The target is yeast Edc3 (UniProt P39998), in this segment: VQLLEMESITSEFFSINSAGLLENFAVNASFFLKQKLGGRARLRLQNSNPEPLVVILASDSNRSGAKALALGRHLCQTGHIRVITLFTCSQNELQDSMVKKQTDIYKKCGGKIVNSVSSLESAMETLNSPVEIVIDAMQGYDCTLSDLAGTSEVIESRIKSMISWCNKQRGSTKVWSLDIPNGFDAGSGMPDIFFSDRIEATGIICSGWPLIAINNLIANLPSLEDAVLIDIGIPQGAYS

The starting antibody Fv, numbered sequentially along each chain like the target: VH: EVQLVESGAEVKKPGSSVKVSCKASGGTFSSFAISWVRQAPGQGLEWMGGIIPIFGNANYAQKFQGRVTITADESTSTAYMELSSLRSEDTAVYYCARESDYGDTNWFDPWGQGTTVTVSS VL: QSALTQPASVSGSLGQSVTISCTGSSSDVGGYNAVSWYQQHPGKAPNLMIYDVSKRSGVSNRFSGSKSGNTASLTISGLQAEDEADYYCSSYTSSSTYVFGGGTKLTVL

Backbone model:
């Protein structure tokens, strides 16, 4: 796919490794999201208001999950933001080396991980921090939600539960999908006909390249309110 | 694999408290919910409450609210359940159980071996 | 007593099949609620057999689960002596709580 190909070319031809591109994304996306959470006026040491809770829904994927955990790390390091991550698979079954690396750093920086929707709901009730942002990183450019769900009944069940939980968070909660909202085809922007569950995203965070299917997403995702392009430092020569 | 080992049997008088421990080994402790389930003699299973160790806060079944305290110690990978104001009907086997790696919700695997608590006057 | 209703006992002969039912409300069993099944031998802790209605926890394919309406079912085929035990269904509610059925004693004859 288009962005995957450009990232590969950038890594191989321009000698900018994928970890550098991931870090550029995390820094710039975290800055954007901190402003959505109220910026310095809210995120400060002497604020007695409840700290915002950000929930990350992530897959075991370099293009999606690793980016999300790096983003979560930067949000945690800001201070006064609570971040909880729930993976589409068991934390003990993570395979992607970059996801594992970013997860380790995320935890060391104060990021929290739960292993079920029930545990996430319990944490929300006891922490008294309403979820203000959900980051949807369950799908990326390199697979569909139906592909992820097809790996096992366990993963399918988790994905459906996570989508259901997320869509119940309406109201003041904003849902930001990384690149492609889960349940949509990356090329066409149309709903995935092989998997009926999908995130009702309110925003899209694009990594380095405009989402070419935005018109179809707007037509089929009435919850969508905003889209932003985050520069990750891909050289102009990679576009030709 | 994860194993849960509970503390030994206890005999208690009415009005006292009991604290049961549940030590986990062989896997990740802090991110997985630990629940406490009891079983009175000849009776079924009854969920009492649970905790996610990394957060430190617990949730309780309404029946036990105010009498049960569930805690966890990440450094020792141990969860605790303390039940106060004991009555004879609290005589039961008390199990700890961890949320499973299978699926997302609603199931417990593994379970501890159970701790028998006898309340007699 | 229990929000999930199971028969108190069922019996079957070696090699036959039995089905254990678990009936609850639409909020406990029907709709979207996941159901699990546990086996408990005397003096031992429960052991997870079926999760998410029909998925096996690594146990024999002689154990199968299903759900229709507000009733979940555990079917044990090819009954063996070691299947003699108590069986409990369980459901997770949306308020972060769990409920168990009253249990069913299976006698293998």
């Amino acid at each position: 796919v288009q962005l995957l190909e450009m990232e590969s070319i950038t890594s191989e031809f321009f000698s900018i490794n994928s970890a550098g591109l991931l870090e550029n994304f995390a820094v710039n996306a975290s800055f954007f999201l901190k402003q959505k959470l109220g910026g310095r006026a809210r995120l400060r040491l002497q604020n007695s208001n409840p700290e915002p809770l950000v929930v990350i829904l992530a897959s075991d994927s370099n293009r999606s999950g690793a980016k999300a955990l790096a983003l979560g790390r930067h949000l945690c390091q800001t201070g006064h933001i609570r971040v909880i991550t729930l993976f589409t698979c068991s934390q003990n079954e993570l395979q992607d080396s970059m996801v594992k690396k970013q997860t380790d750093i995320y935890k060391k920086c104060g990021g929290k991980i739960v292993n079920s929707v029930s545990s996430l709901e319990s944490a929300m009730e006891t922490l008294n921090s309403p979820v203000e942002i959900v980051i949807d990183a369950m799908q990326g450019y390199d697979c569909t939600l139906s592909d992820l769900a097809g790996t096992s009944e366990v993963i399918e069940s988790r994905i459906k539960s996570m989508i259901s939980w997320c869509n119940k968070q309406r109201g003041s909660t904003k849902v930001w999908s990384l690149d492609i909202p889960n349940g949509f085809d990356a090329g066409s922007g149309m709903p995935d006909i092989f998997f009926s569950d999908r995130i009702e995203a309110t925003g899209i965070i694009c990594s380095g390249w405009p989402l070419i299917a935005i018109n179809n997403l707007i037509a089929n995702l009435p919850s969508l309110e905003d889209a932003v392009l985050i520069d990750i430092g891909i050289p102009q020569g990679a576009y030709s | 694999e994860v194993q849960l080992v509970e503390s030994g049997a206890e005999v208690k008088k009415p009005g006292s408290s009991v604290k049961v421990s549940c030590k986990a080994s062989g896997g990740t402790f802090s991110s997985f919910a630990i629940s406490w389930v009891r079983q009175a003699p000849g009776q079924g299973l009854e969920w009492m409450g649970g905790i996610i160790p990394i957060f430190g806060n617990a949730n309780y079944a309404q029946k036990f609210q105010g009498r049960v305290t569930i805690t966890a110690d990440e450094s020792t990978s141990t969860a605790y359940m303390e039940l106060s104001s004991l009555r004879s009907e609290d005589t039961a086997v008390y199990y700890c159980a961890r949320e499973s790696d299978y699926g997302d919700t609603n199931w417990f695997d593994p379970w501890g071996q159970g701790t028998t608590v006898t309340v007699s006057s | 007593q229990s929000a999930l209703t199971q028969p108190a006992s069922v019996s079957g002969s070696l090699g036959q099949s039995v089905t254990i039912s678990c009936t609850g409300s639409s909020s406990d069993v029907g709709g979207y609620n996941a159901v699990s099944w546990y086996q408990q031998h005397p003096g031992k802790a429960p052991n997870l057999m079926i999760y998410d209605v029909s998925k096996r926890s690594g146990v024999s394919n002689r154990f199968s689960g299903s759900k229709s309406g507000n009733t979940a079912s555990l079917t044990i085929s090819g009954l063996q002596a070691e299947d003699e035990a108590d069986y409990y269904c369980s459901s997770y509610t949306s308020s972060s709580t769990y409920v168990f059925g009253g249990g069913t004693k299976l006698t293998v004859l």

None of these antibodies has been made or tested; every structure and binding effect is a prediction.

In our first variant, incorporating VH F32->H + VH I54->F is predicted to reduce affinity sharply. In the starting design, VH F32 rests against target N92 and N115, and VH I54 against target K112. A more polar ring at one site or a bulkier group at the other could spoil that fit, but the variant has no reliable pose to tell us which.

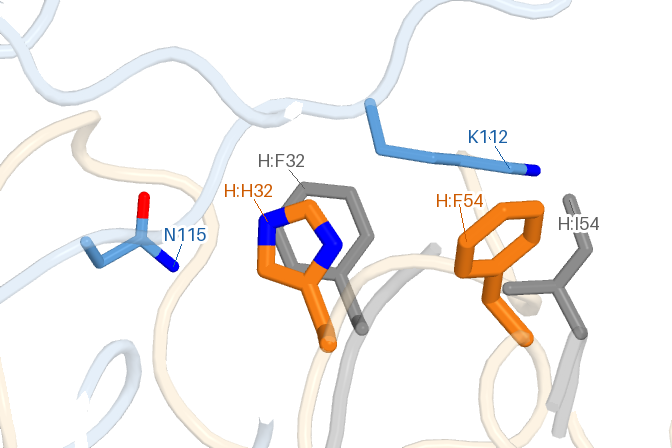
VH F32->H + VH I54->F, with old side chains in gray, new ones in orange, and target K112 and N115 in blue. Throughout, dashed lines are the polar contacts of just the one model drawn; only those that persist from model to model count as bonds in the text.

Take the mutant VH F32->I + VH D104->M: predicted binding is greatly diminished. We lose the ring lying on target N92 and N115, and put a longer, greasy side chain where aspartate grazed target S116, S118 and S161. Either might suit this polar surface poorly, though the new pose is uncertain.

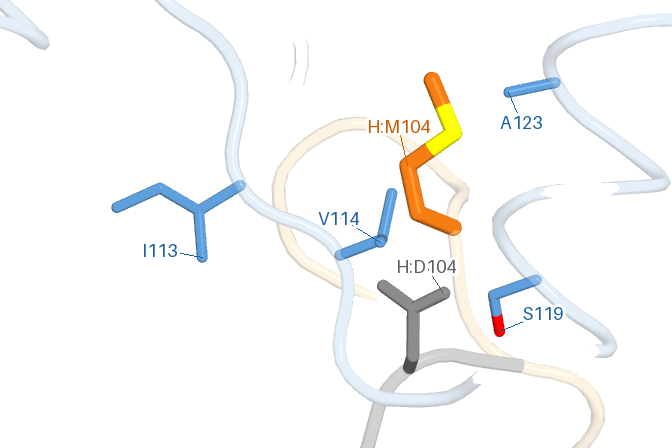
VH D104->M, shown with target I113, V114, S119 and A123.

For the VH I52->S + VH G103->V variant, computed affinity declines steeply. VH I52 leans on target S119, while VH G103 just brushes target V154 and R158. Serine offers less packing surface, and valine restricts a backbone that glycine leaves flexible. Without a trustworthy pose, both remain possible causes, and we stay with the starting design.

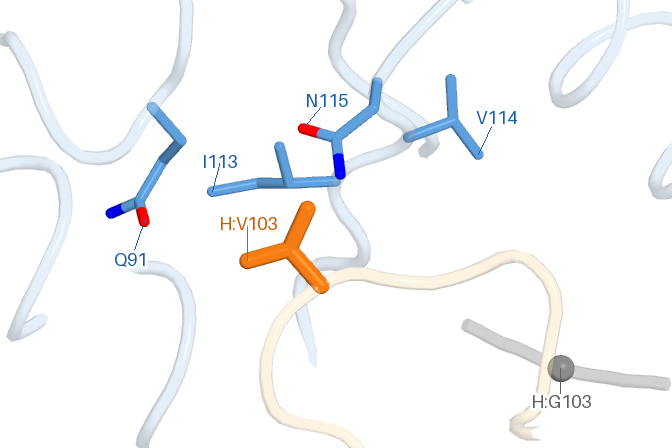
VH G103->V, shown with target Q91, I113, V114 and N115.

Incorporating VH F32->Y + VL A34->Y is expected to boost affinity. VH Y32 keeps a ring against target N115 and adds hydrogen bonds to it and to target N92, whose amides are natural partners for a hydroxyl. The VH S100 backbone also bonds to target N115, while VL D52 loses its bond to target S157. VL position 34 has no lasting contact before or after, so VH Y32 is the likelier contributor, although we cannot separate them. Both mutations go into the best design so far.

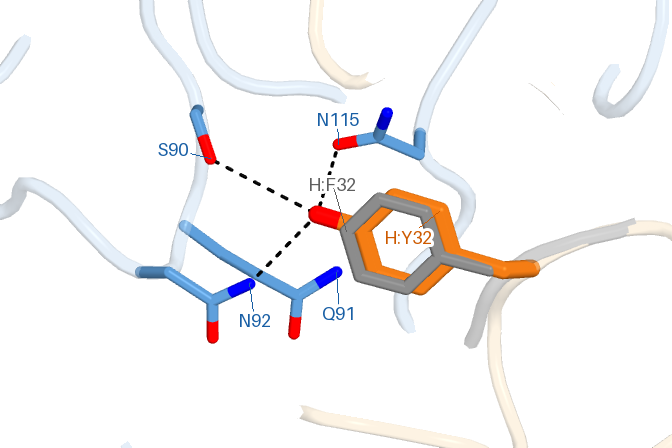
VH F32->Y beside target S90, Q91, N92 and N115.

Now the mutant VH N59->S: predicted binding is roughly preserved. A hydrogen bond to target S122 fades to a glancing contact. Elsewhere, VH D101 and VH D104 gain hydrogen bonds, and VH Y102 leaves target E93. These shifts may offset one another, and we keep the asparagine.

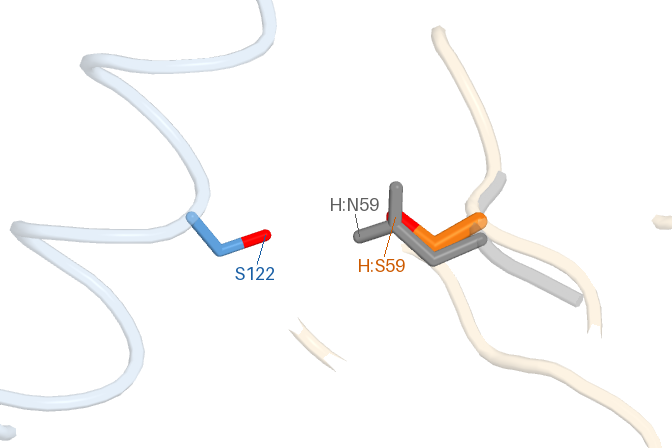
VH N59->S beside target S122.

For the VH N106->E variant, modelled affinity falls a long way. This CDR-H3 asparagine only skims target S118, and with glutamate no dependable pose emerges. So light a contact hardly explains the loss; perhaps the site cannot accommodate extra length or negative charge.

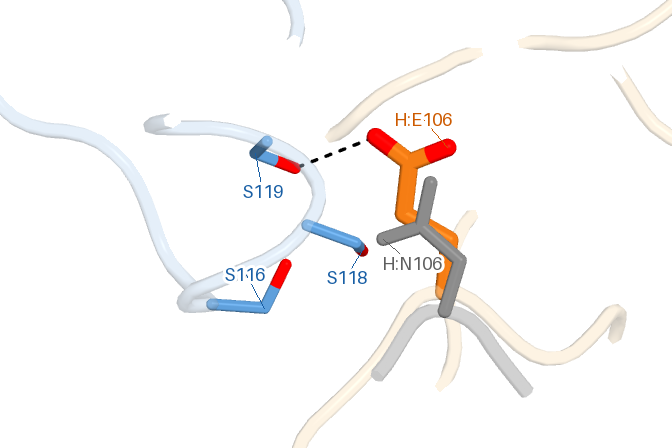
VH N106->E with target S116, S118 and S119.

Incorporating VH N106->G is predicted to raise affinity. With the side chain gone, the backbone itself hydrogen-bonds to target S118, and VL S96 gains a bond to target E125. Glycine probably gives the loop the room or flexibility to settle against the target. This becomes the best design so far.

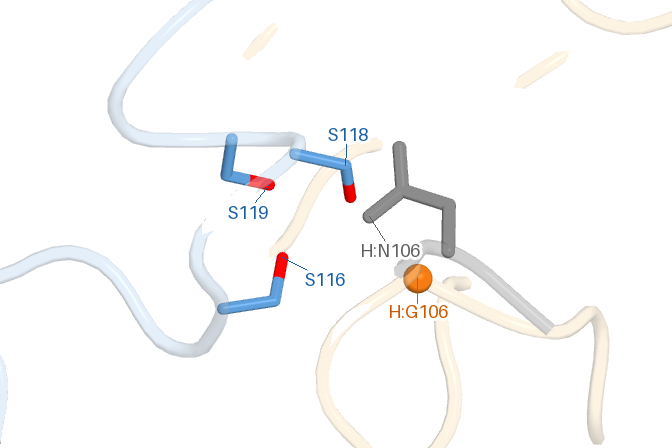
VH N106->G with target S116, S118 and S119.

In the mutant VH G106->H, computed binding is severely diminished. We replace the glycine whose backbone bonds to target S118 with a bulky ring, and the complex can no longer be placed with confidence. Asparagine, glutamate and histidine all trail glycine, which suggests that space or backbone shape is limiting here.

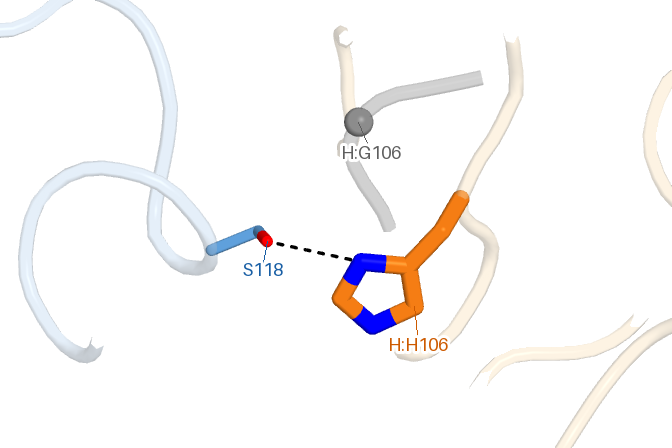
VH G106->H, shown with target S118.

For the VH Y32->T variant, predicted affinity drops sharply. In the best design so far, this tyrosine bonds to target N92 and lies against target N115. Threonine also has a hydroxyl, but on a much shorter side chain. Its pose is unreliable, so we can only infer that the ring's reach and surface matter.

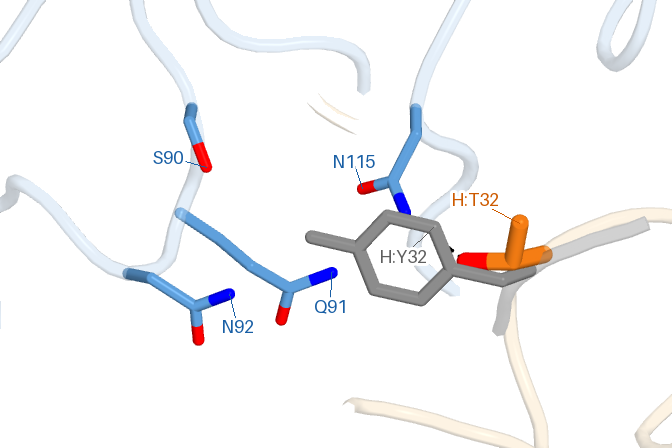
VH Y32->T with target S90, Q91, N92 and N115.

Incorporating VH I54->E + VH F55->V is expected to reduce affinity. VH E54 still lies on target K112, and adds packing and a backbone-directed hydrogen bond at target I113. But where VH F55 spans target I84, K112, V114, A123 and L127, valine reaches only the last two. Hydrogen bonds also shift elsewhere, and VH Y32 loses its bond to target N92. Underfilling that largely hydrophobic patch plausibly outweighs the gains, though neither mutation is tried alone.

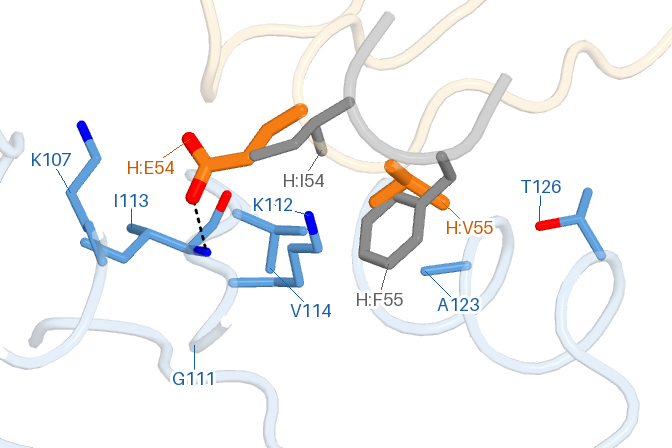
VH I54->E + VH F55->V with target K112, I113, V114, A123 and T126.

In the mutant VH N57->T + VH T105->Y, predicted binding is enhanced. VH position 57 rests on target T126 either way. VH T105 only grazed target S116 and S118, whereas tyrosine lays its larger surface against target V117 and S118. That packing may explain the gain, despite a lost bond between VL S96 and target E125, but the mutations come as a pair. Both join the best design so far.

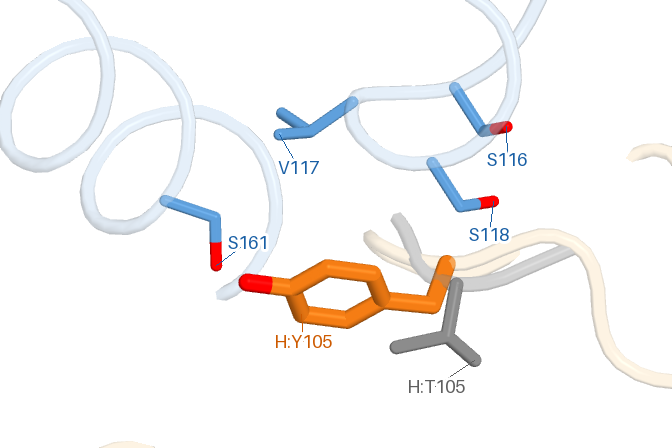
VH T105->Y with target S116, V117, S118 and S161.

For the VH D101->T + VH Y102->I variant, computed affinity declines heavily. VH position 101 loses faint contacts with target S90 and N92, and VH position 102 still just brushes target V154. Those changes explain little. Further off, VH T28 loses its bond to target N92, and VH D104 its backbone pairing with target V117, while VL gains bonds to target K168 and E121. The original pair may help hold CDR-H3 in shape.

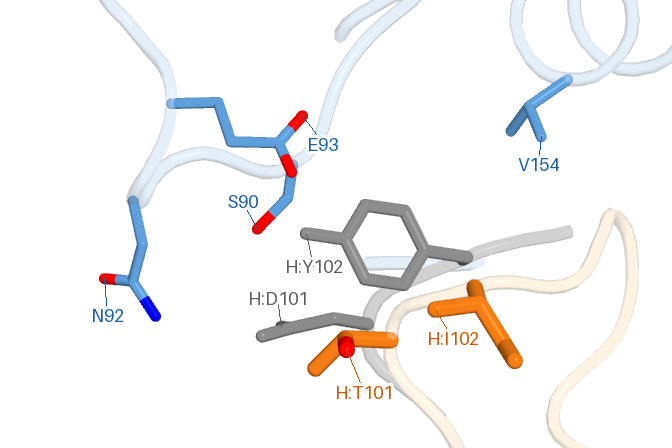
VH D101->T + VH Y102->I with target S90, N92, E93 and V154.

Incorporating VH S31->I + VH D104->W is predicted to cut affinity drastically. VH S31 hydrogen-bonds to target Q91 and N115, and VH D104 by now bonds to target S157 and S161 as well as pairing with the target V117 backbone. Larger, more hydrophobic replacements would likely forfeit the side-chain bonds and crowd both sites, but the new pose is too uncertain to show this.

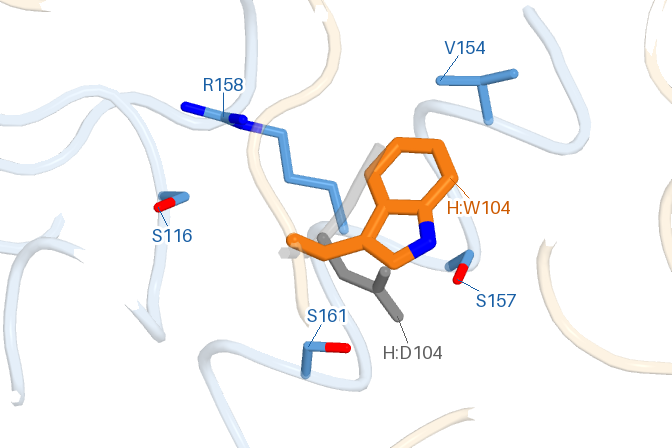
VH D104->W with target S116, V154, S157, R158 and S161.

In the mutant VH Y32->H + VL Y92->H, modelled binding is diminished. VH H32 stays against target N115 and bonds to it, but gives up the bond to target N92. VL Y92 lay on target S118 and E121 and bonded to the latter; histidine there holds no stable contact. Some CDR-H3 hydrogen bonds disappear too, while CDR-H1 picks up contacts. Histidine may be too short to stand in for tyrosine at either site, though we cannot apportion the loss.

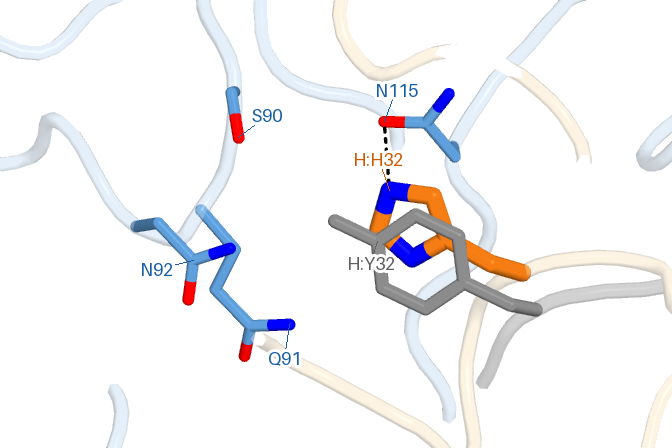
VH Y32->H with target S90, Q91, N92 and N115.

That leaves VH F32->Y + VH N57->T + VH T105->Y + VH N106->G + VL A34->Y as the best design overall, with a confidently modelled interface and far better predicted binding than the start.

Its sequence is: VH: EVQLVESGAEVKKPGSSVKVSCKASGGTFSSYAISWVRQAPGQGLEWMGGIIPIFGTANYAQKFQGRVTITADESTSTAYMELSSLRSEDTAVYYCARESDYGDYGWFDPWGQGTTVTVSS VL: QSALTQPASVSGSLGQSVTISCTGSSSDVGGYNYVSWYQQHPGKAPNLMIYDVSKRSGVSNRFSGSKSGNTASLTISGLQAEDEADYYCSSYTSSSTYVFGGGTKLTVL

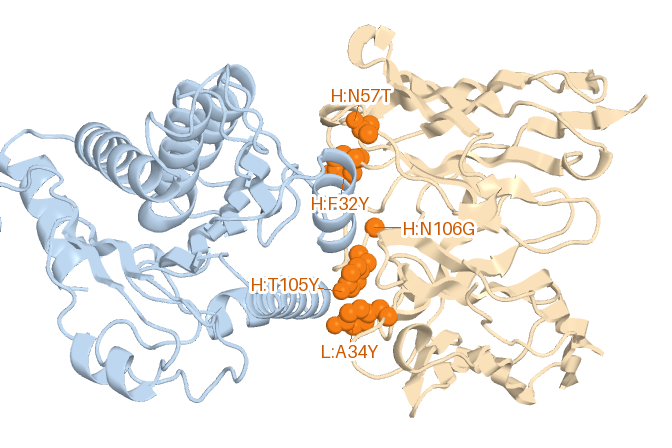
The whole final complex, with the target in pale blue, the binder in pale orange, and side chains that differ from the start as orange spheres.

So what does this target want? At its polar loop around Q91, N92 and N115, the predictions favor small hydrogen-bonding residues, VH T28 and VH S31, alongside a tyrosine at VH 32 that supplies both ring and hydroxyl. Over the hydrophobic patch of target I84, V114, A123 and L127, they favor the broad ring of VH F55, with VH I52 and VH I54 packing nearby.

Around target S116 to E121, the preferred design uses VH E99 for hydrogen bonds, tyrosines at VH 105, VL 92 and VL 98 for packing or bonding, and glycine at VH 106 for a backbone bond. VH D104 ties this stretch to target S157 and S161. The predictions argue against a long or bulky side chain at VH 106 and against losing the ring at VH 32. Less directly, from paired mutations, they discourage shrinking VH F55 or VL Y92, putting hydrophobic bulk at VH 31 or VH 104, and treating lightly contacting CDR-H3 residues as free to change.